Shaping a nanobody against a DUF736 protein

The target is a DUF736 domain-containing protein from Maritalea myrionectae, and the sequence used may be just one domain of it. The site is made of strands and loops, with many acidic side chains, several lysines and some hydrophobic residues.

Target sequence: MTNEPNIIRFESAEIIGSKGEGRLATLTFDELIFAEPVNSDNEKAPTHQLFANSPRGARVQIGAIWQRENQKGEPYLSITIPQLHFRANLGKAAGQDEQEVQAIIPWNS

The binder is a nanobody with three binding loops, CDR1 to CDR3, and this starting sequence: QVQLQESGGGLVQPGGSLRLSCAASGSSIRRAALGWYRQPPGKQREWVATISWLGRTKYADSVKGRFAISRDNAKNTVYLQMNDLKPEDTAVYYCNAALLRRQSWGQGTQVTVSS

Predicted structure:
Amino acid sequence: MTNEPNIIRFESAEIIGSKGEGRLATLTFDELIFAEPVNSDNEKAPTHQLFANSPRGARVQIGAIWQRENQKGEPYLSITIPQLHFRANLGKAAGQDEQEVQAIIPWNS
Amino acid sequence: QVQLQESGGGLVQPGGSLRLSCAASGSSIRRAALGWYRQPPGKQREWVATISWLGRTKYADSVKGRFAISRDNAKNTVYLQMNDLKPEDTAVYYCNAALLRRQSWGQGTQVTVSS
Repeated sequence: MTNEPNIIRFESAEIIGSKGEGRLATLTFDELIFAEPVNSDNEKAPTHQLFANSPRGARVQIGAIWQRENQKGEPYLSITIPQLHFRANLGKAAGQDEQEVQAIIPWNS
Repeated sequence: QVQLQESGGGLVQPGGSLRLSCAASGSSIRRAALGWYRQPPGKQREWVATISWLGRTKYADSVKGRFAISRDNAKNTVYLQMNDLKPEDTAVYYCNAALLRRQSWGQGTQVTVSS
């Protein structure tokens, strides 16, 4: 699971408030990523901060996960990684019924 | 998993008012989009009102100006204030909560508008 490209697994089906671990693979970036929940009363704050390890093992904050709403007003999660100019939605992974397992679906794919 | 229970339905004369409540349990509604739907006798379920997790409201044209949706996250409850009720508002009213890729529905509460 954690080695599959563009999958992130959270520790709980209650994704907001739980840690996640996964792999983001693009043409220029292919690393494990880690989601740490944000404990904030601000509803507009990100739900998670995202981290990856540098080549020499430093933990680097690379971006965030945000709650957004679709055209029907239904909530979903998105990822931003500003230094990569990368944006994605989290969604259902093919063949997976578990809420904890999320596919990383880039906006311009 | 969120569980929803509606209350506040009943029989009311045209022009009257009712306030529906929907208590949620099992999970917080803080991050959910919440809505009210209704099913008139012999018809399909239809959307009535939605309130987003940031508090933005939307209404079906048939109820604009007469109904008001609100939420109280601290009490884990969503409300529908229904004013100036008409016979065509007669329906079973259902509460809905939309969370990440999941929706939950209540059992419904009957509203009857009749003289």

Residues are numbered sequentially along each chain, not by an antibody scheme. All structures and outcomes here are computer predictions, and none has been measured in the laboratory. Each candidate is made from the working design, the best so far, and compared with it.

What does W53D + Q103E do to the starting design? The binder's Trp53, in CDR2, rests against the target's Glu43 and Gln67, while its Gln103, in CDR3, makes no lasting contact. The modelled interface deteriorates sharply, and the binder cannot be placed reliably. Losing a ring and adding negative charge near an acidic surface are plausible causes, but this candidate cannot separate the swaps.

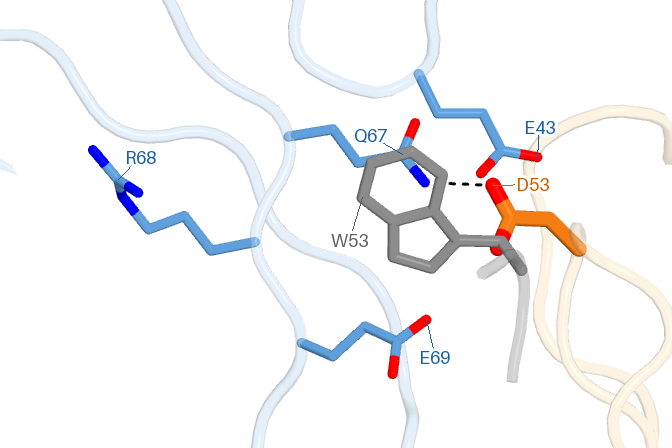
W53D near the target's Glu43, Gln67, Arg68 and Glu69, with the old side chain gray, the new one orange and target residues blue. Dashes in these pictures mark polar contacts in a single prediction; only those that persist from model to model count as bonds in the text.

What about Q103E alone, replacing that unengaged glutamine? The modelled interface is essentially unchanged, and the working design stays. The glutamate finds no steady partner either, which points to W53D as the main problem in the previous pair.

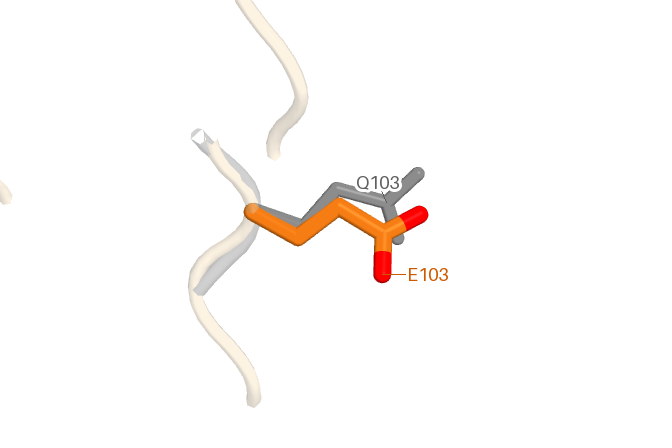
Q103E, with the old binder laid onto the new pose and no target residue close enough to draw.

How does L100S fare? The binder's Leu100, in CDR3, lies against the target's Ile15, Ile16, Tyr76 and Leu77, and its backbone hydrogen-bonds to Gln99. The modelled interface deteriorates. Serine only grazes the target's Pro75, Tyr76, Leu77 and Gln99, although the binder's Arg101 gains a backbone bond to Gln99. A small polar side chain probably leaves this hydrophobic patch underfilled.

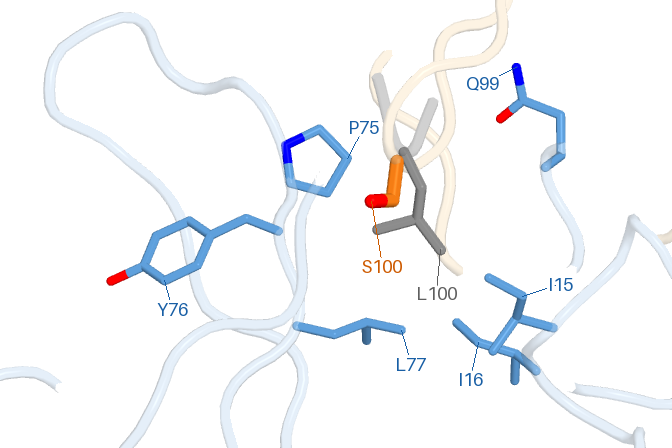
L100S with the target's Ile15, Ile16, Pro75, Tyr76, Leu77 and Gln99.

What happens with L54V, where the binder's CDR2 leucine leans on the target's Lys44? The modelled interface holds about level, and the swap is not kept. Valine just brushes the target's Glu43 and Glu69, and the binder's Arg31 loses its hydrogen bond to the Glu43 backbone. The Lys44 contact seems to count for little.

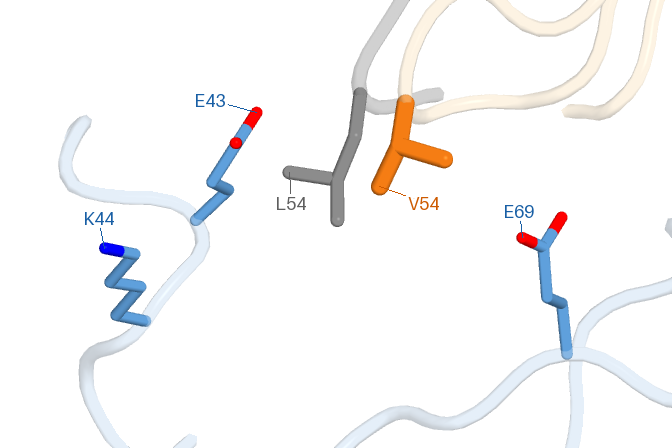
L54V beside the target's Glu43, Lys44 and Glu69.

How does the patch around the target's Ile15 and Leu77 respond to L100R, in place of the leucine that covers it? The modelled interface deteriorates badly, with no dependable pose. Arginine would bring a charge among hydrophobic side chains, where shedding its water is likely to be costly.

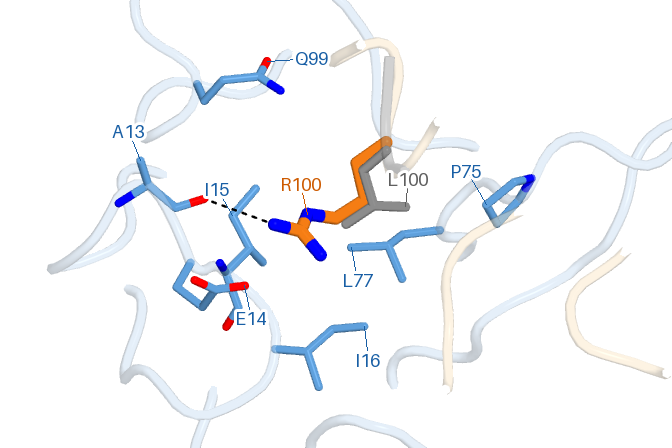
L100R near the target's Glu14, Ile15, Ile16, Leu77 and Gln99.

And L100W, which replaces the same leucine, in that same patch, with the largest aromatic side chain? Again the modelled interface deteriorates, though less than with arginine. The binder's placement is uncertain, so no new contacts can be trusted. Tryptophan is largely hydrophobic, but its double ring may be too bulky here.

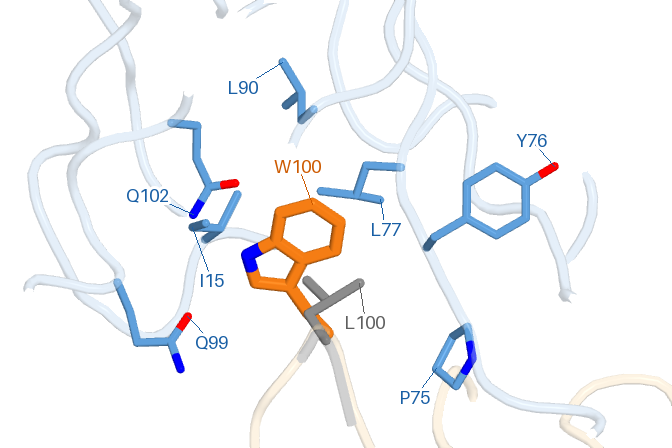
L100W among the target's Ile15, Tyr76, Leu77, Leu90 and Gln102.

What follows from R31P in CDR1? The binder's Arg31 touches the target's Ile16 and Gln67, hydrogen-bonds to the Glu43 backbone, and bonds to Gln67 through its own backbone. The modelled interface deteriorates, leaving no credible pose. Proline lacks arginine's reach, charge and hydrogen-bond donors, and it constrains the loop; any of these could matter.

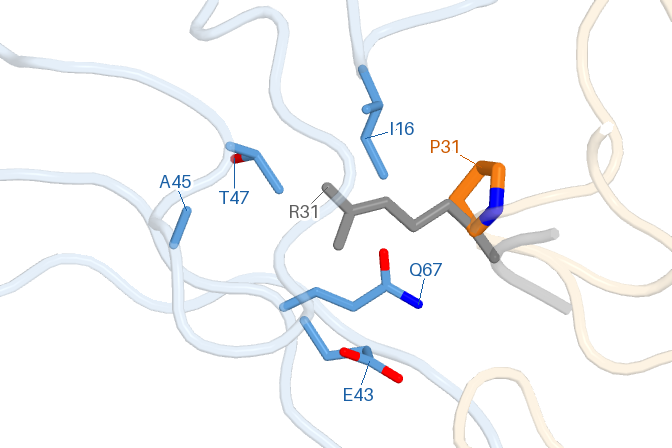
R31P with the target's Ile16, Glu43, Ala45, Thr47 and Gln67.

What comes of R30N + L99M? The binder's Arg30, in CDR1, hydrogen-bonds to the backbone of the target's Ser40, and its Leu99, in CDR3, skims Pro75. There is no real change in the modelled interface, so neither swap is kept. Asn30 lightly meets the target's Glu43, Met99 still skims Pro75, and the binder's Ser27 loses its bond to Glu14. The lost bonds appear dispensable at this stage.

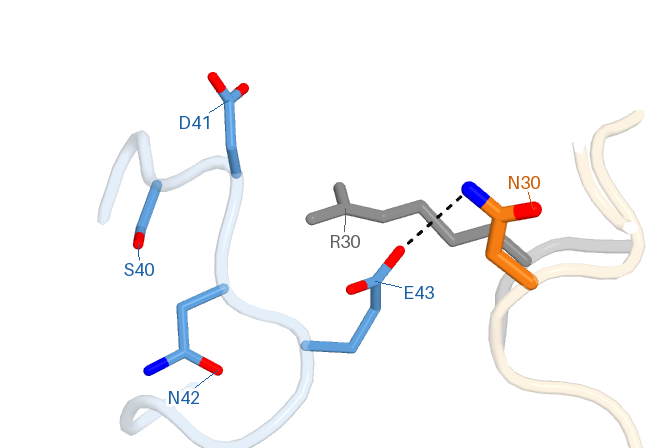
R30N beside the target's Ser40, Asp41, Asn42 and Glu43.

How does CDR2 take S52L + L54M? The binder's Ser52 has only glancing contact with the target's Glu69, and its Leu54 rests on Lys44. The modelled interface deteriorates, and no clear pose emerges. Leucine may crowd the space that serine occupies, but neither swap is tested alone.

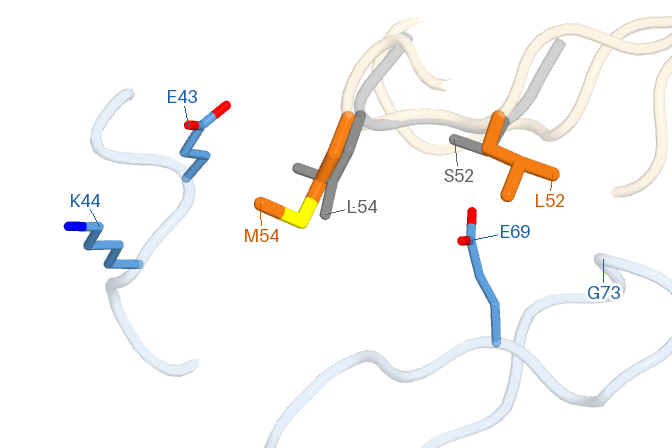
S52L + L54M near the target's Glu43, Lys44, Glu69 and Gly73.

What is the effect of R31L + R56S? The binder's Arg31 engages the target's Ile16, Glu43 and Gln67, and its Arg56, in CDR2, forms a salt bridge with Glu69. A steep deterioration of the modelled interface follows, with no trustworthy pose. Removing two positive, hydrogen-bonding side chains from an acidic site is a likely cause, though each one's share is unknown.

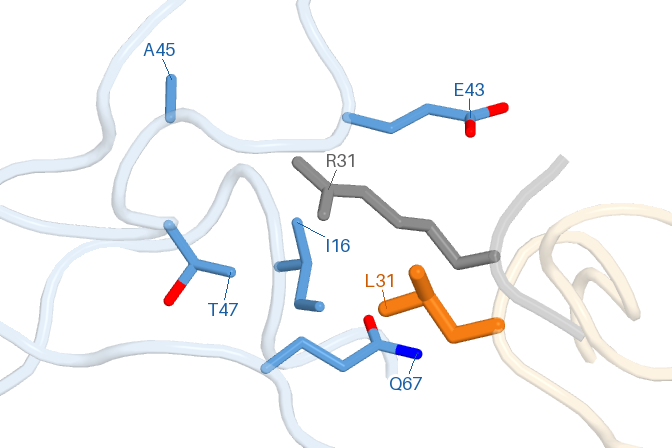
R31L with the target's Ile16, Glu43, Ala45, Thr47 and Gln67.

What does R102H do in CDR3, where the binder's arginine only just reaches the target's Glu14 and Gln99? The modelled interface stays much the same, as does the working design. Histidine keeps a faint contact with Gln99, and the arginine probably has little to lose in this pose.

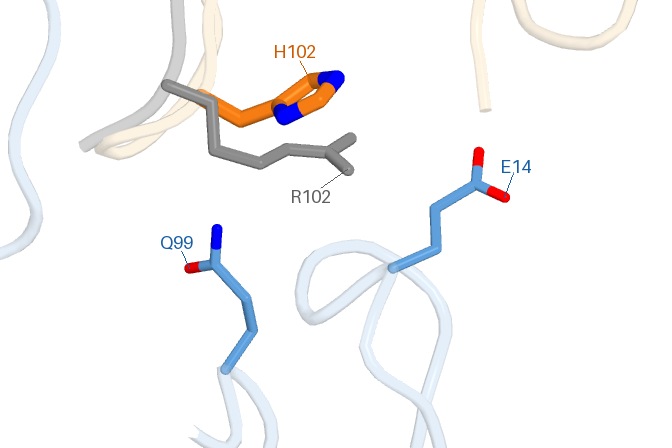
R102H near the target's Glu14 and Gln99.

Where does L100F lead? It replaces the binder leucine that meets the target's Ile15, Ile16, Tyr76 and Leu77. The modelled interface improves greatly, and this candidate becomes the working design. Phe100 contacts the target's Ile15, Tyr76, Leu77, Leu90 and Gln102, keeping the backbone bond to Gln99. The binder's Arg101 gains a hydrogen bond to the target's Gln102, and its Arg102 gains one to the Ala13 backbone. A single nonpolar ring seems to fill the patch better than leucine, without tryptophan's bulk.

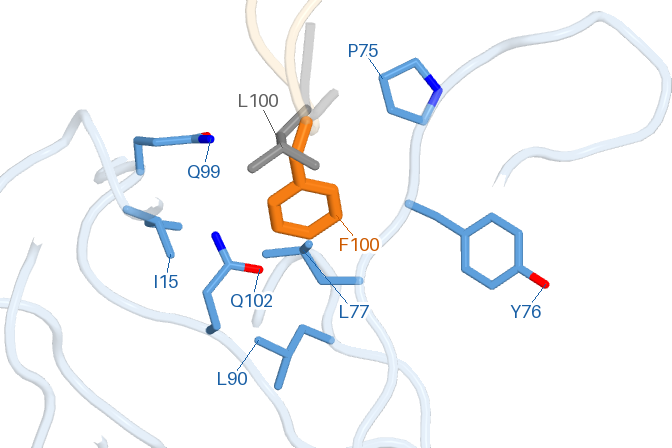
L100F among the target's Ile15, Tyr76, Leu77, Leu90 and Gln102.

With Phe100 in place, what does S52D do to the binder's light contact with the target's Glu69? The modelled interface deteriorates severely, and the binder has no settled position. Aspartate would put a negative charge next to Glu69, so repulsion is a reasonable explanation.

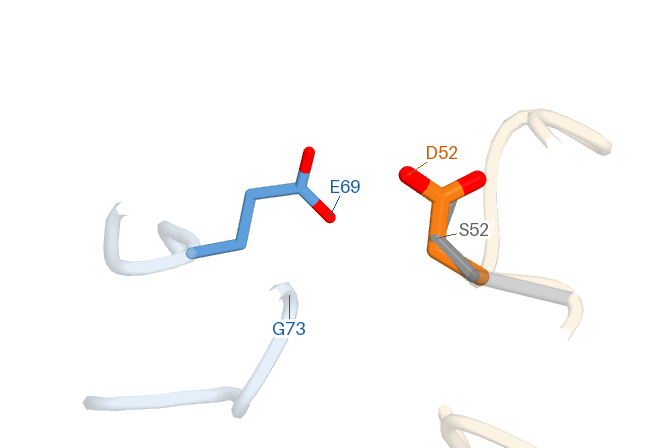
S52D laid onto the earlier design's pose, near the target's Glu69 and Gly73.

What about F100D, replacing the binder ring that sits among the target's Ile15, Tyr76, Leu77, Leu90 and Gln102? The modelled interface deteriorates steeply. Asp100 retains only the backbone bond to Gln99, and the binder's Arg101 and Arg102 lose their recently gained hydrogen bonds. As with arginine, a charge seems ill suited to this patch, and the backbone bond evidently cannot compensate.

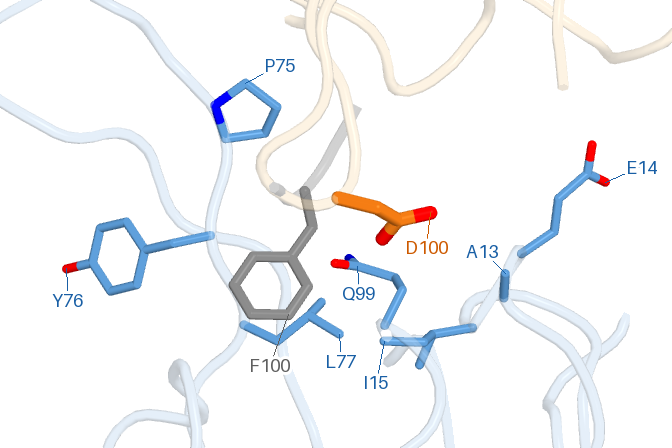
F100D with the target's Ile15, Pro75, Tyr76, Leu77 and Gln99.

How does S52E play out, with a longer acid replacing the binder serine that grazes the target's Glu69? Here too the modelled interface deteriorates heavily, without a convincing pose. All the replacements tried for Ser52 are larger and two are acidic, so crowding and repulsion may both contribute.

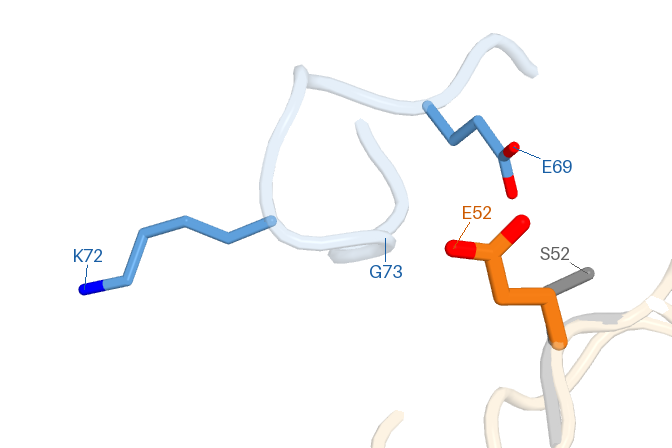
S52E laid onto the earlier design's pose, near the target's Glu69, Lys72 and Gly73.

What results from W53F, at the binder tryptophan lying against the target's Glu43 and Gln67? The modelled interface improves, and the swap joins Phe100 in the working design. Phe53 keeps both contacts and adds the target's Arg68 and Glu69, while the binder's Ser52 now meets Gly73 and its Leu54 meets Glu69. The smaller ring may let CDR2 settle closer while preserving a flat surface that aspartate lacks.

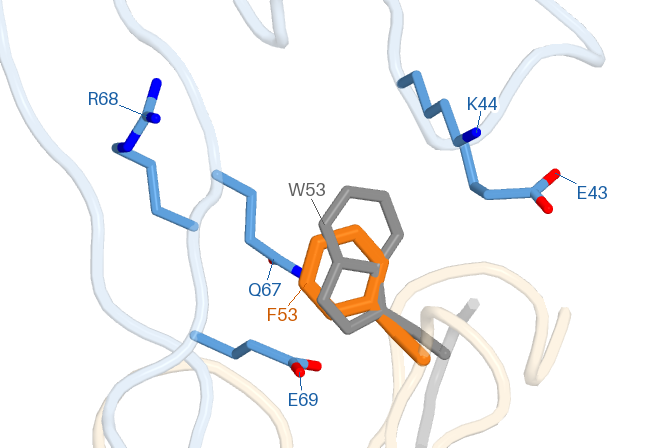
W53F beside the target's Glu43, Lys44, Gln67, Arg68 and Glu69.

What does R102L bring, now that the binder's Arg102 touches the target's Ala13 and hydrogen-bonds to its backbone? The modelled interface deteriorates. Leucine lies against the target's Glu14 instead. The backbone bond to Gln99 passes from the binder's Phe100 to its Arg101, which loses contact with the target's Gly91. Losing the Ala13 bond, which forms once Phe100 is present, may unsettle CDR3.

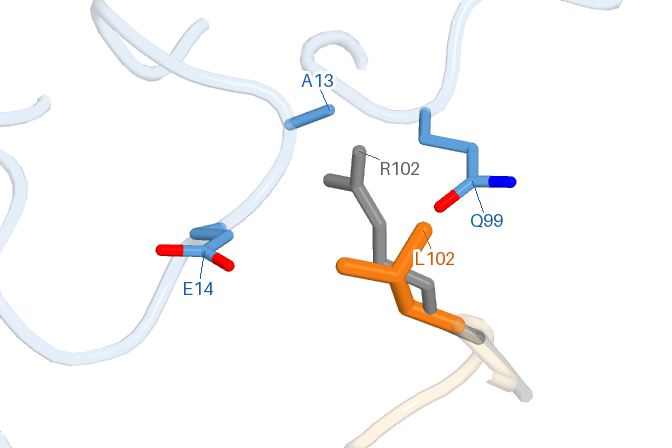
R102L alone, near the target's Ala13, Glu14 and Gln99.

And A32Y + R102L? The binder's Ala32, in CDR1, has no steady contact, while its Arg102 again starts out bonded to the target's Ala13. The modelled interface improves, and both swaps enter the working design. Tyr32 lies against the target's Glu14 and hydrogen-bonds to it, while Leu102 touches Ala13 and Glu14 and makes a backbone bond to Gln99. In CDR2, Phe53 reaches the target's Pro75, Arg56 reaches Gly73, and Lys58 shifts its bond from the backbone of Gln71 to that of Lys72. The binder's Arg31 and Ser52 stop nestling against Gln67 and Gly73, respectively. Since R102L alone is a setback, Tyr32 probably drives the gain, either itself or by making the leucine useful; it is never tested alone.

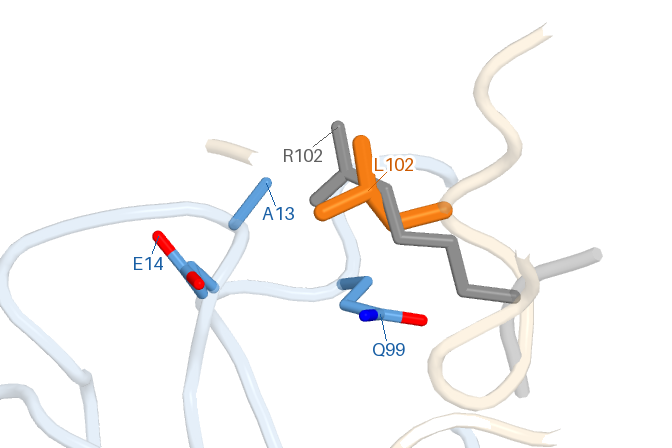
R102L in the paired candidate, near the target's Ala13, Glu14 and Gln99.

The best design overall carries A32Y + W53F + L100F + R102L. Its modelled interface is greatly improved over the start and is predicted with confidence.

Final sequence: QVQLQESGGGLVQPGGSLRLSCAASGSSIRRYALGWYRQPPGKQREWVATISFLGRTKYADSVKGRFAISRDNAKNTVYLQMNDLKPEDTAVYYCNAALFRLQSWGQGTQVTVSS

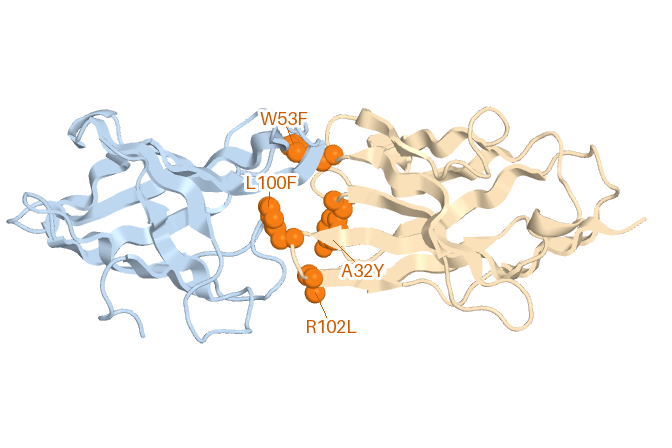
The whole final complex, with the target pale blue, the binder pale orange and side chains that differ from the start as orange spheres.

So what does this target want from a binder? Above all, the predictions favor phenylalanine at binder position 100, against the target's Ile15, Ile16, Pro75, Tyr76 and Leu77. They also favor phenylalanine at 53, along the target's Glu43 and Gln67 to Glu69, and tyrosine at 32, bonded to Glu14. Leucine at 102 is supported only alongside that tyrosine.

Around these rings, the predictions favor keeping the binder's Arg31, which in the final model bonds to the target's Gln67 and the backbones of Glu43, Ala45 and Pro46, and the small Ser52, which bonds to Glu69. CDR3 backbone bonds to the target's Gln99 complete the fit. Binder positions 30, 54, 99 and 103 tolerate certain swaps, at least in the starting design.

The predictions argue against charged, small polar or oversized side chains at binder position 100, acids at 52 or 53, and proline at 31. They also discourage removing Arg31 and Arg56 together, which strips positive charge from a binder facing an acidic surface.